Student: Which surface of the target, a bacterial DUF3850 domain-containing protein, does this 94-residue minibinder cover? Here are the sequences.

Target: MIHELKIDEIYFEDILSNNKQFEIRYNDRNFKKDDKVILKEINSFKKFTGREIEVKIIYLTEFEQKEGYVVFGFKKL

Starting binder: SEELRILFGVTAEFIEALLDAGLEKLSDDEVKAVFKTAKKNMLAKAKKEGLGKKVRKGLAKMADEMQDSYLDDKAEGEEQDMINVMKQLAAALS

Predicted complex (target, then binder):
């Protein structure tokens, strides 16, 4: 499965540099281990900048103080 | 909340124990043993600190999922990817 998620430009740089390799998201997309995610950069005005990066979910858990949320870890493809 | 602080604390300690063991130098059987011990210690501390049964079952599942993900990456020679995720999760929980 391939998902598309928005990422603020300040966090996008952390992903490019491997300094941010996890996300906490409401699981409205049924995220699963081995799914691919296209992370699309948005600027401070919430407009797409044109930069994207594809990642693979390598770890996923329901880390349970927020009902319906998952924590997932990923790597760049 | 105090419950959330305890949850984050026992989870971070679990991950740190795994990282301290030097997983990347271990065989699959040794990795399984390290995860088993760290999981047991985390669940014991969670119970001692008063986390309820439902929360402790969630911690057990989280630990099993982390072991599975690590061994999957190791099978592909990509265990450093999971090590990096573990380090970042532990830092976020601290």
């Amino acid at each position: 499965m391939i998902h598309e998620l928005k990422i603020d430009e300040i966090y996008f740089e952390d992903i490019l540099s491997n300094n941010k390799q996890f996300e906490i998201r409401y699981n409205d997309r049924n995220f699963k281990k081995d799914d691919k995610v296209i992370l699309k950069e948005i600027n401070s005005f919430k407009k797409f900048t044109g930069r994207e990066i594809e990642v693979k979910i390598i770890y996923l858990t329901e880390f349970e103080q927020k009902e319906g949320y998952v924590v997932f870890g990923f790597k760049k493809l | 909340s105090e419950e959330l602080r305890i949850l984050f604390g026992v989870t971070a300690e679990f991950i740190e124990a795994l990282l301290d063991a030097g997983l990347e130098k271990l065989s699959d059987d040794e990795v399984k043993a390290v995860f088993k011990t760290a999981k047991k210690n985390m669940l014991a501390k969670a119970k001692k600190e008063g986390l309820g049964k439902k929360v402790r079952k969630g911690l057990a599942k989280m630990a099993d999922e982390m072991q599975d993900s690590y061994l999957d990456d190791k099978a592909e020679g990509e265990e450093q990817d999971m090590i990096n995720v573990m380090k970042q999760l532990a830092a976020a929980l601290s």

Tutor: It covers a face of strands and neighbouring loops. The target's Phe22, Ile58, Tyr59 and Phe63 offer hydrophobic surface, with Gln21, Lys33, Thr61 and Lys75 as polar partners. Binder helices 1, 3 and 4 meet this face. All structures and binding effects here are computed, not measured in a laboratory.

Student: Would ordering Phe8Lys/Asp72Ser give me a better binder than I have now?

Tutor: No, a worse one is predicted. In helix 1, Phe8 rests against the target's Phe63, while lysine finds no steady partner. In helix 3, serine reduces a salt bridge with the target's Lys33 to a hydrogen bond. Either loss could matter. The start remains the incumbent, our best design so far.

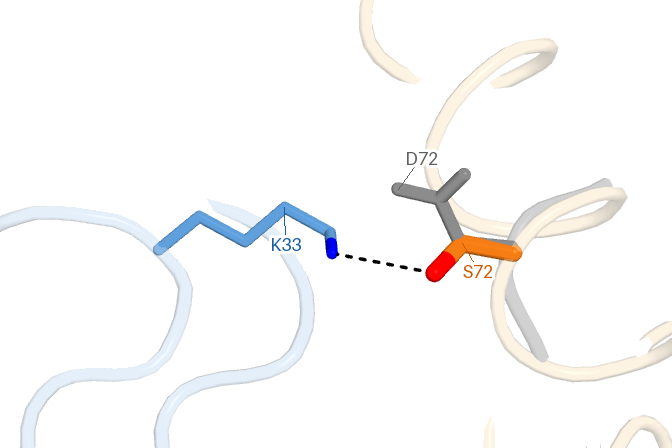
Asp72Ser beside the target's Lys33, with the old side chain gray, the new one orange and target residues blue. Throughout, dashed lines are the polar contacts of just the one model drawn; some don't hold up in repeat predictions, and the text doesn't count them.

Student: Rate Val55Glu/Glu65Ile/Gln88Leu: helps, hurts, or neutral?

Tutor: It is predicted to hurt badly, leaving no reliable bound arrangement. Val55 only grazes the target, but Glu65 hydrogen-bonds to the target's Thr61, and Gln88, in helix 4, to the backbone of its Asn18 and Gln21. Isoleucine and leucine side chains cannot make those bonds, a plausible cause.

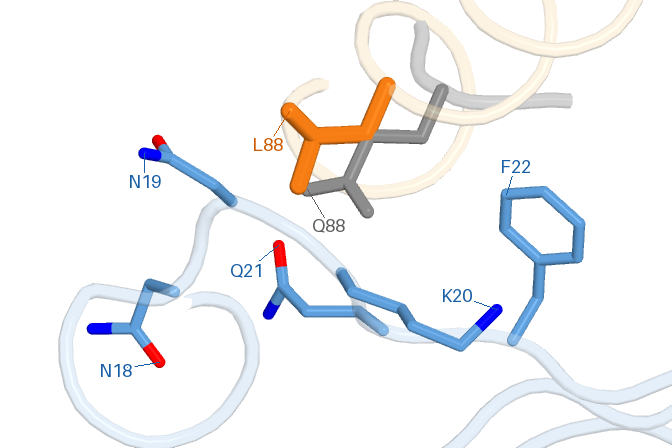
Gln88Leu beside target residues Asn18 through Phe22.

Student: Where does Glu3His/Met62Thr/Leu89Glu stand relative to the incumbent?

Tutor: Far behind in the prediction, with its placement unresolved. Glu3 has no lasting contact. Met62 lies against the target's Thr61 and makes a backbone hydrogen bond to its Tyr59. Leu89 sits on the target's Phe22 and Tyr59, where burying a charge is probably costly.

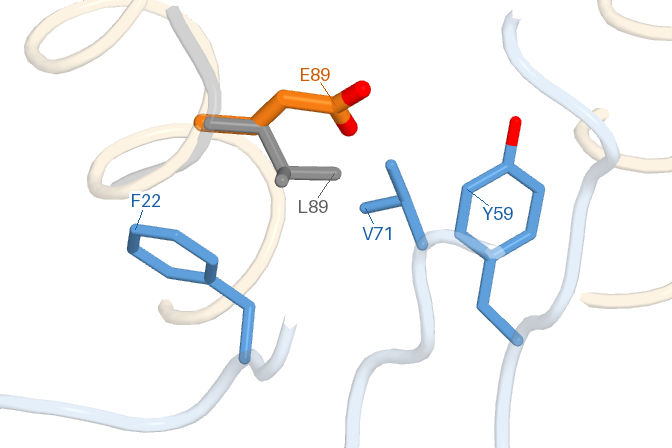
Leu89Glu laid onto the earlier design's pose, with the target's Phe22, Tyr59 and Val71.

Student: How does binding shift, if at all, with Leu7Gln/Glu65Gln/Met66Ile?

Tutor: Predicted binding drops steeply, and no trustworthy complex emerges. Leu7 leans on the target's Phe63 and Gln65, and Met66 on its Tyr59. One becomes polar, the other branched and less flexible. Glutamine at binder position 65 could still hydrogen-bond, but the effects cannot be separated here.

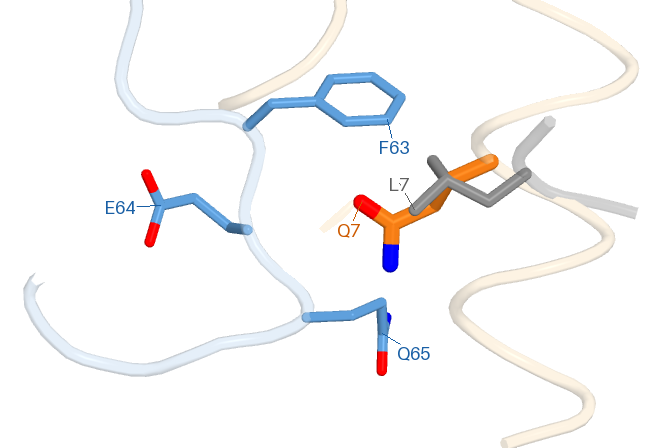
Leu7Gln overlaid on the earlier pose, near the target's Phe63, Glu64 and Gln65.

Student: Does Glu3Arg/Leu4Asn/Met82Arg make this a weaker binder?

Tutor: Yes, much weaker by prediction, with no dependable pose. Glu3 is free of steady contacts, Leu4 touches the target's Gln65, and Met82 covers its Ile58 and Tyr59. Arginine at 82 would bring a charge to that greasy patch, which may be the main trouble.

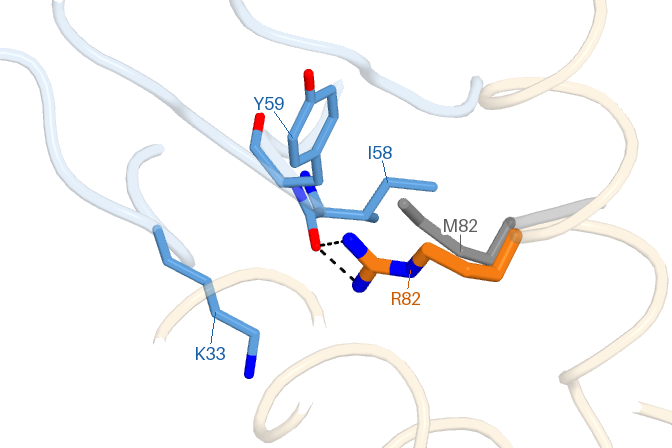
Met82Arg with the target's Lys33, Ile58 and Tyr59.

Student: Characterise the binding outcome of Asn84Leu/Leu89Phe.

Tutor: Severely impaired, as modelled. Leucine at 84 settles against the target's Gln21, which asparagine only brushes. Phenylalanine at 89 keeps the target's Tyr59 and reaches its Phe63 and Val71, but leaves Phe22. The ring may fit poorly, though the contacts do not explain so large a drop.

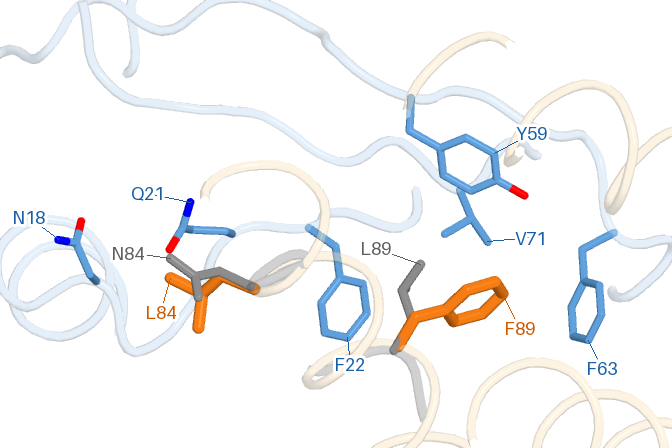
Leu89Phe and Asn84Leu among the target's Asn18, Gln21, Phe22, Tyr59, Phe63 and Val71.

Student: Would Leu7Phe/Asp81Glu give me a better binder?

Tutor: No, it is expected to be far worse, and its docking is uncertain. Leu7 grows bulkier beside the target's Phe63 and Gln65. Asp81, salt-bridged to the target's Lys75, keeps its charge but lengthens. Both swaps look mild, and the old contacts give no clear explanation.

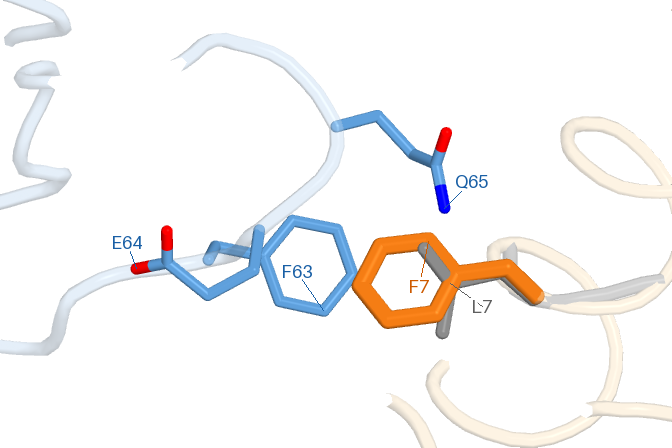
Leu7Phe placed on the earlier pose, beside the target's Phe63, Glu64 and Gln65.

Student: Does Glu65Trp/Ser69Lys help, hurt, or do neither?

Tutor: It hurts greatly in the prediction, with no convincing pose. Tryptophan replaces the hydrogen-bond partner of the target's Thr61. Little Ser69 bonds to the backbone of the target's Ile58 and nestles against Tyr59. Helix 3 may lie too close here for two larger side chains.

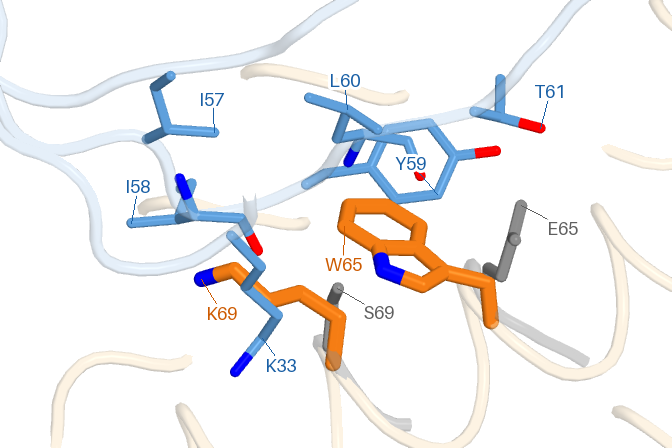
Glu65Trp and Ser69Lys superimposed on the earlier pose, with the target's Lys33 and Ile57 through Thr61.

Student: Where does Asp72Ser/Leu93Ile stand against the incumbent?

Tutor: Behind it, as computed. Serine scarcely reaches the target's Lys33, so the salt bridge is gone. Isoleucine at 93 keeps leucine's contact with the target's Phe63, though the binder's Leu7 loses that ring. Both mutants with Ser72 trail, suggesting the charge is useful.

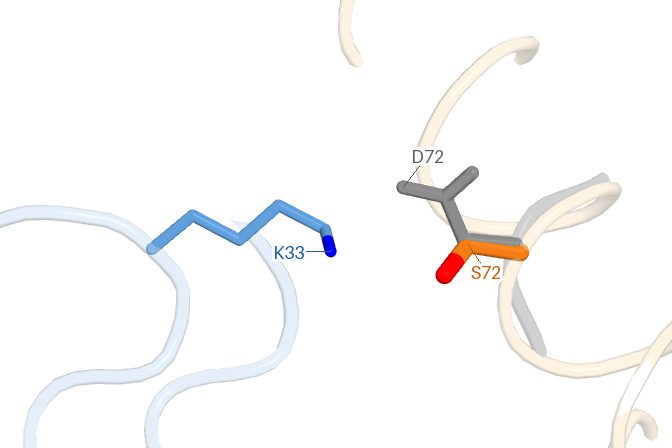
Asp72Ser next to the target's Lys33.

Student: Which way, if any, does Glu65Gln/Leu93Ala shift binding?

Tutor: Upward, the prediction says. Glutamine keeps glutamate's hydrogen bond and snug contact with the target's Thr61. Alanine gives up Leu93's contact with the target's Phe63, and Leu7 loses it too, so the contacts do not explain the gain. Shedding a charge near the target's acidic Glu62 and Glu64 might help. Both swaps carry forward in the new incumbent.

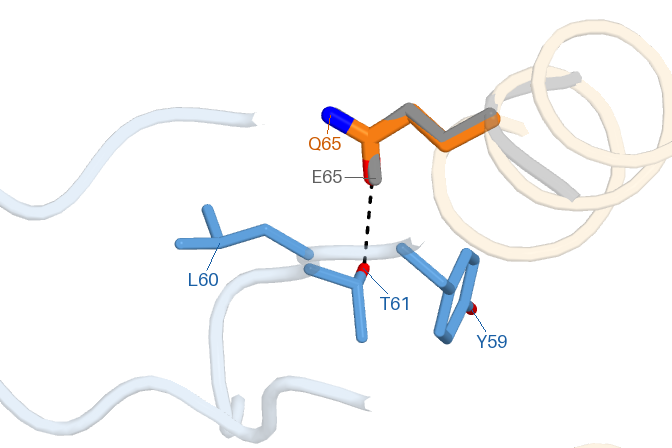
Glu65Gln with the target's Tyr59, Leu60 and Thr61.

Student: Is the binder any weaker with Leu7Met/Asp72Ser?

Tutor: Yes, it is predicted to be weaker. Methionine keeps Leu7's contact with the target's Gln65 and regains Phe63, while serine again trades the salt bridge to the target's Lys33 for a hydrogen bond. Ser72 is the common thread in three setbacks, although never tested alone.

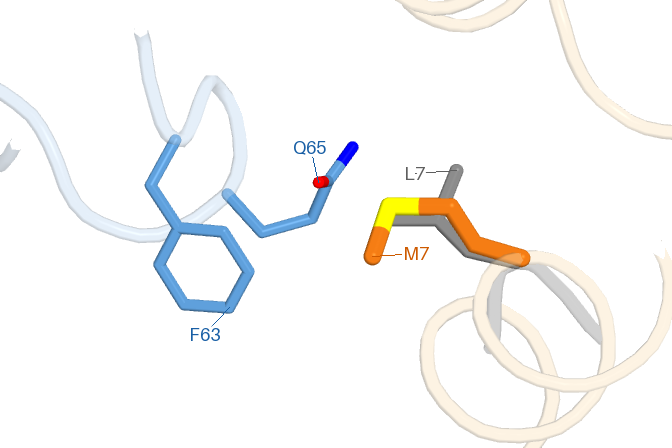
Leu7Met beside the target's Phe63 and Gln65.

Student: How would you characterise binding for Gln65Ile/Ser69Arg?

Tutor: Heavily impaired in the model, which cannot place the binder reliably. Isoleucine cannot supply the hydrogen bond to the target's Thr61, and arginine is far longer than the serine that bonds to the target's Ile58 backbone. As with Lys69, crowding is a reasonable guess.

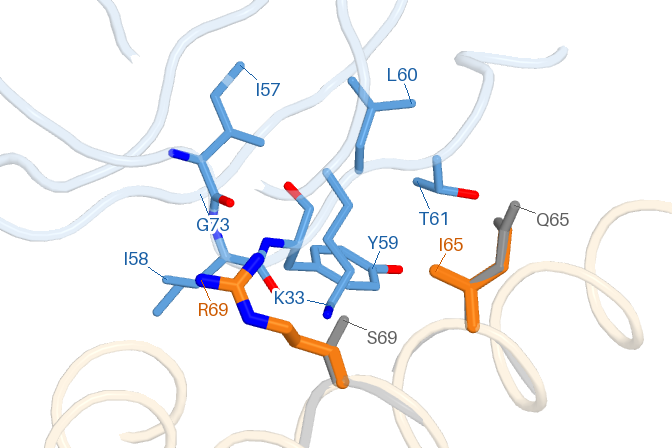
Ser69Arg and Gln65Ile laid onto the earlier pose, with the target's Lys33, Ile57 through Thr61, and Gly73.

Student: Would I get a better binder by ordering Asp72Glu/Gln88Val/Ala92Glu?

Tutor: No, a far worse one is predicted, without a settled pose. Glu72 retains the charge facing the target's Lys33. Valine, however, cannot reproduce Gln88's hydrogen bonds to the target's Asn18 and Gln21, and Ala92, against the target's Phe22, becomes larger and charged. Those two seem likelier causes.

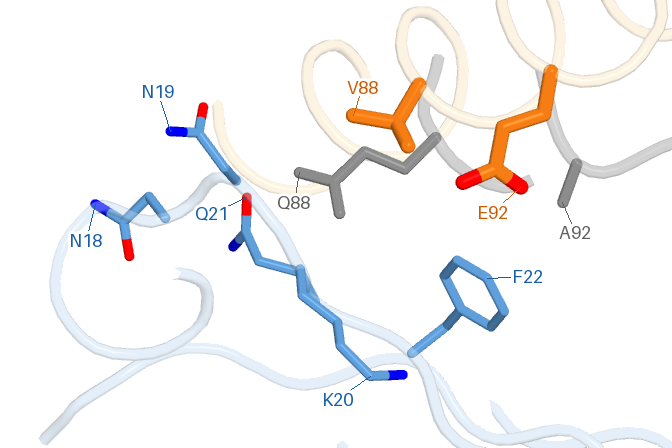
Gln88Val and Ala92Glu overlaid on the earlier pose, beside target residues Asn18 through Phe22.

Student: How do you rate Lys54Tyr/Met82Phe/Val85Leu?

Tutor: It is computed to hurt a great deal, and the binding arrangement is unclear. Lys54 only skims the target's Glu64. Met82 and Val85 share the target's Ile58, with Val85 also over its Gly73. Enlarging both could overfill that space, even with hydrophobic side chains.

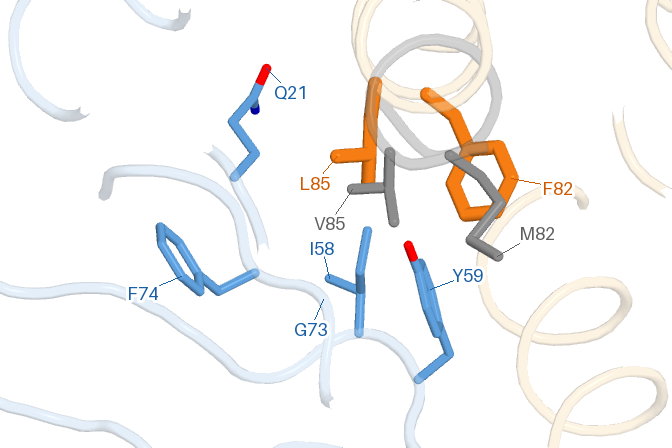
Val85Leu and Met82Phe near the target's Gln21, Ile58, Tyr59, Gly73 and Phe74.

Student: Where does Met62Phe/Gln65Asn/Val85Asn stand next to the incumbent?

Tutor: Far behind, by prediction, with no credible docking. Two binder residues against the target's Thr61 change: Met62 becomes a rigid ring, and Gln65 shortens, perhaps beyond hydrogen-bonding reach. Asparagine at 85 also puts a polar group by the target's Ile58. Any of these could contribute.

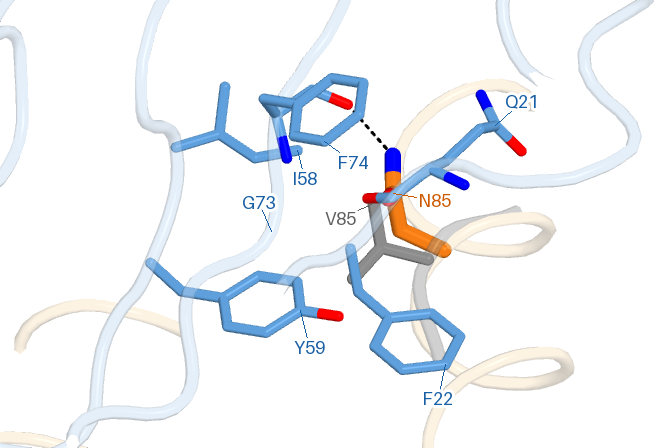
Val85Asn among the target's Gln21, Phe22, Ile58, Tyr59, Gly73 and Phe74.

Student: Does binding shift with Gln88Glu/Leu89Lys?

Tutor: It is predicted to fall sharply, leaving the pose in doubt. Unlike Gln88, glutamate cannot donate hydrogen bonds to the target's backbone at Asn18 and Gln21. Lysine puts a charge where Leu89 meets the target's Phe22 and Tyr59. Both look like chemical mismatches.

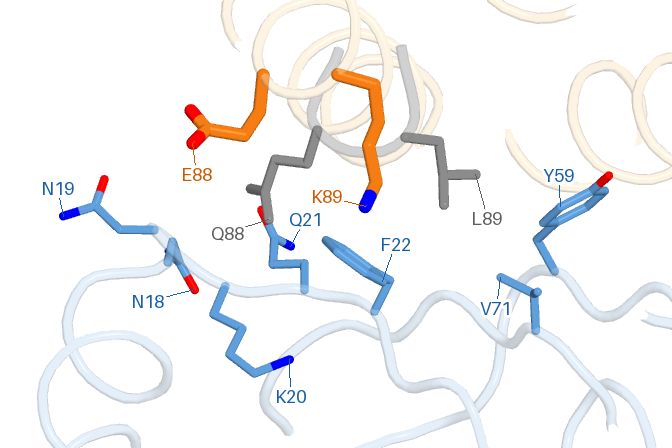
Gln88Glu and Leu89Lys placed on the earlier pose, with the target's Asn18 through Phe22, Tyr59 and Val71.

Student: Does Leu7His/Val85Leu weaken the binder?

Tutor: Yes, in the prediction. Histidine preserves Leu7's contact with the target's Gln65. Leucine at 85 keeps the target's Ile58 and Gly73 and adds its Gln21 and Tyr59. The contacts do not account for the decline, and touching more residues need not mean fitting better.

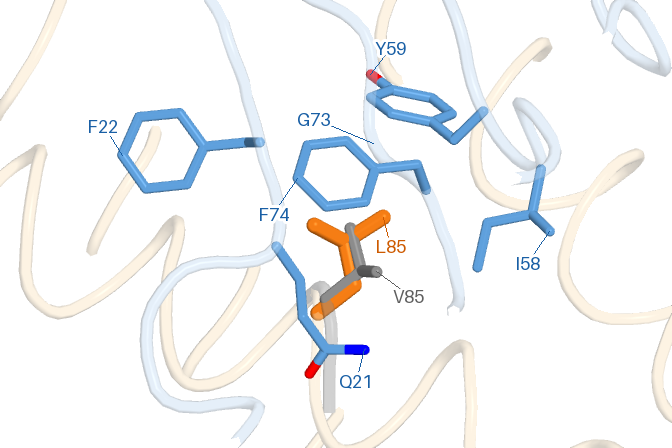
Val85Leu with the target's Gln21, Phe22, Ile58, Tyr59, Gly73 and Phe74.

Student: Characterise binding for Val55Asn/Asp73Trp/Leu89Met.

Tutor: Strongly impaired, as predicted, with no clear bound position. Val55 and Asp73 only graze the target's Gln65 and Ile58, respectively. Tryptophan adds considerable bulk, and methionine reshapes Leu89's contact with the target's Phe22 and Tyr59. Every mutant replacing Leu89 fares badly, so its shape may matter, though other swaps always accompany it.

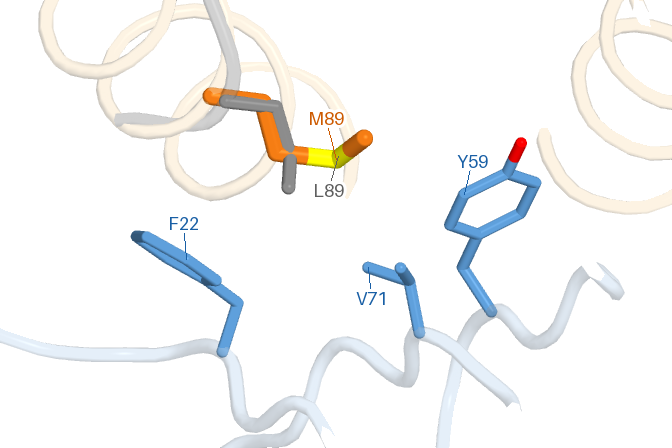
Leu89Met beside the target's Phe22, Tyr59 and Val71.

Student: Would ordering Leu7Met/Phe8Lys/Asp73Glu give me a better binder?

Tutor: Yes, a better one is predicted, and all three swaps carry forward. Where Asp73 hardly reaches the target's Ile58, the longer glutamate lies against it and forms a salt bridge with the target's Lys75. Position 7 moves from the target's Gln65 to Glu64, and position 8 lets go of Phe63.

Elsewhere, the binder's Thr11 gains a hydrogen bond to the target's Glu64, and its Lys61 meets the target's Phe63. Lost are Leu4's contact, Met62's backbone hydrogen bond and Asp81's salt bridge. Glu73 is a tempting explanation, but no swap is isolated. Met7 and Lys8 each also appear in losing mutants, which adds to the suspicion on Ser72.

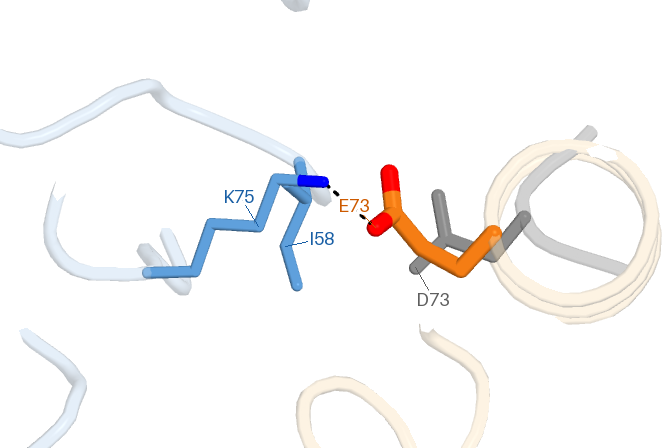
Asp73Glu with the target's Ile58 and Lys75.

Student: Which design is best overall?

Tutor: This one, carrying Leu7Met/Phe8Lys/Glu65Gln/Asp73Glu/Leu93Ala. Its predicted binding is far better than the start's, and its interface is modelled with confidence.

Final binder: SEELRIMKGVTAEFIEALLDAGLEKLSDDEVKAVFKTAKKNMLAKAKKEGLGKKVRKGLAKMADQMQDSYLDEKAEGEEQDMINVMKQLAAAAS

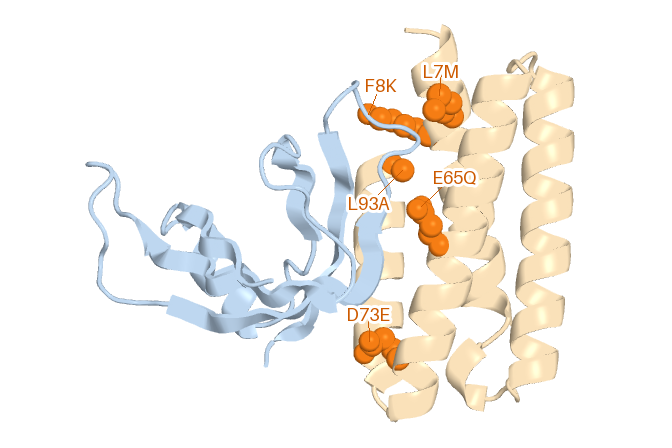
The final complex, with the target pale blue, the binder pale orange and side chains that differ from the start as orange spheres.

Student: What does this target want from a binder?

Tutor: With the caution that every mutant combines swaps, the predictions favor helices 3 and 4 carrying the interface. They favor moderately sized hydrophobic side chains, with the binder's Met66, Met82, Val85 and Leu89 over the target's Tyr59, Ile58, Gly73 and Phe22, and Met62 against its Thr61.

Around these, they favor hydrogen bonders of the proper reach: the binder's Gln65 for the target's Thr61, small Ser69 for the Ile58 backbone, and Gln88 for the Asn18 and Gln21 backbone. The acidic Asp72 and Glu73 answer the target's Lys33 and Lys75. Helix 1 seems more adaptable, and large hydrophobic residues at binder positions 8 and 93 are dispensable.

The predictions argue against charges at binder positions 82 and 89, extra bulk at 69, 82, 85 or 89, and giving up the amide at 88 or the acid at 72.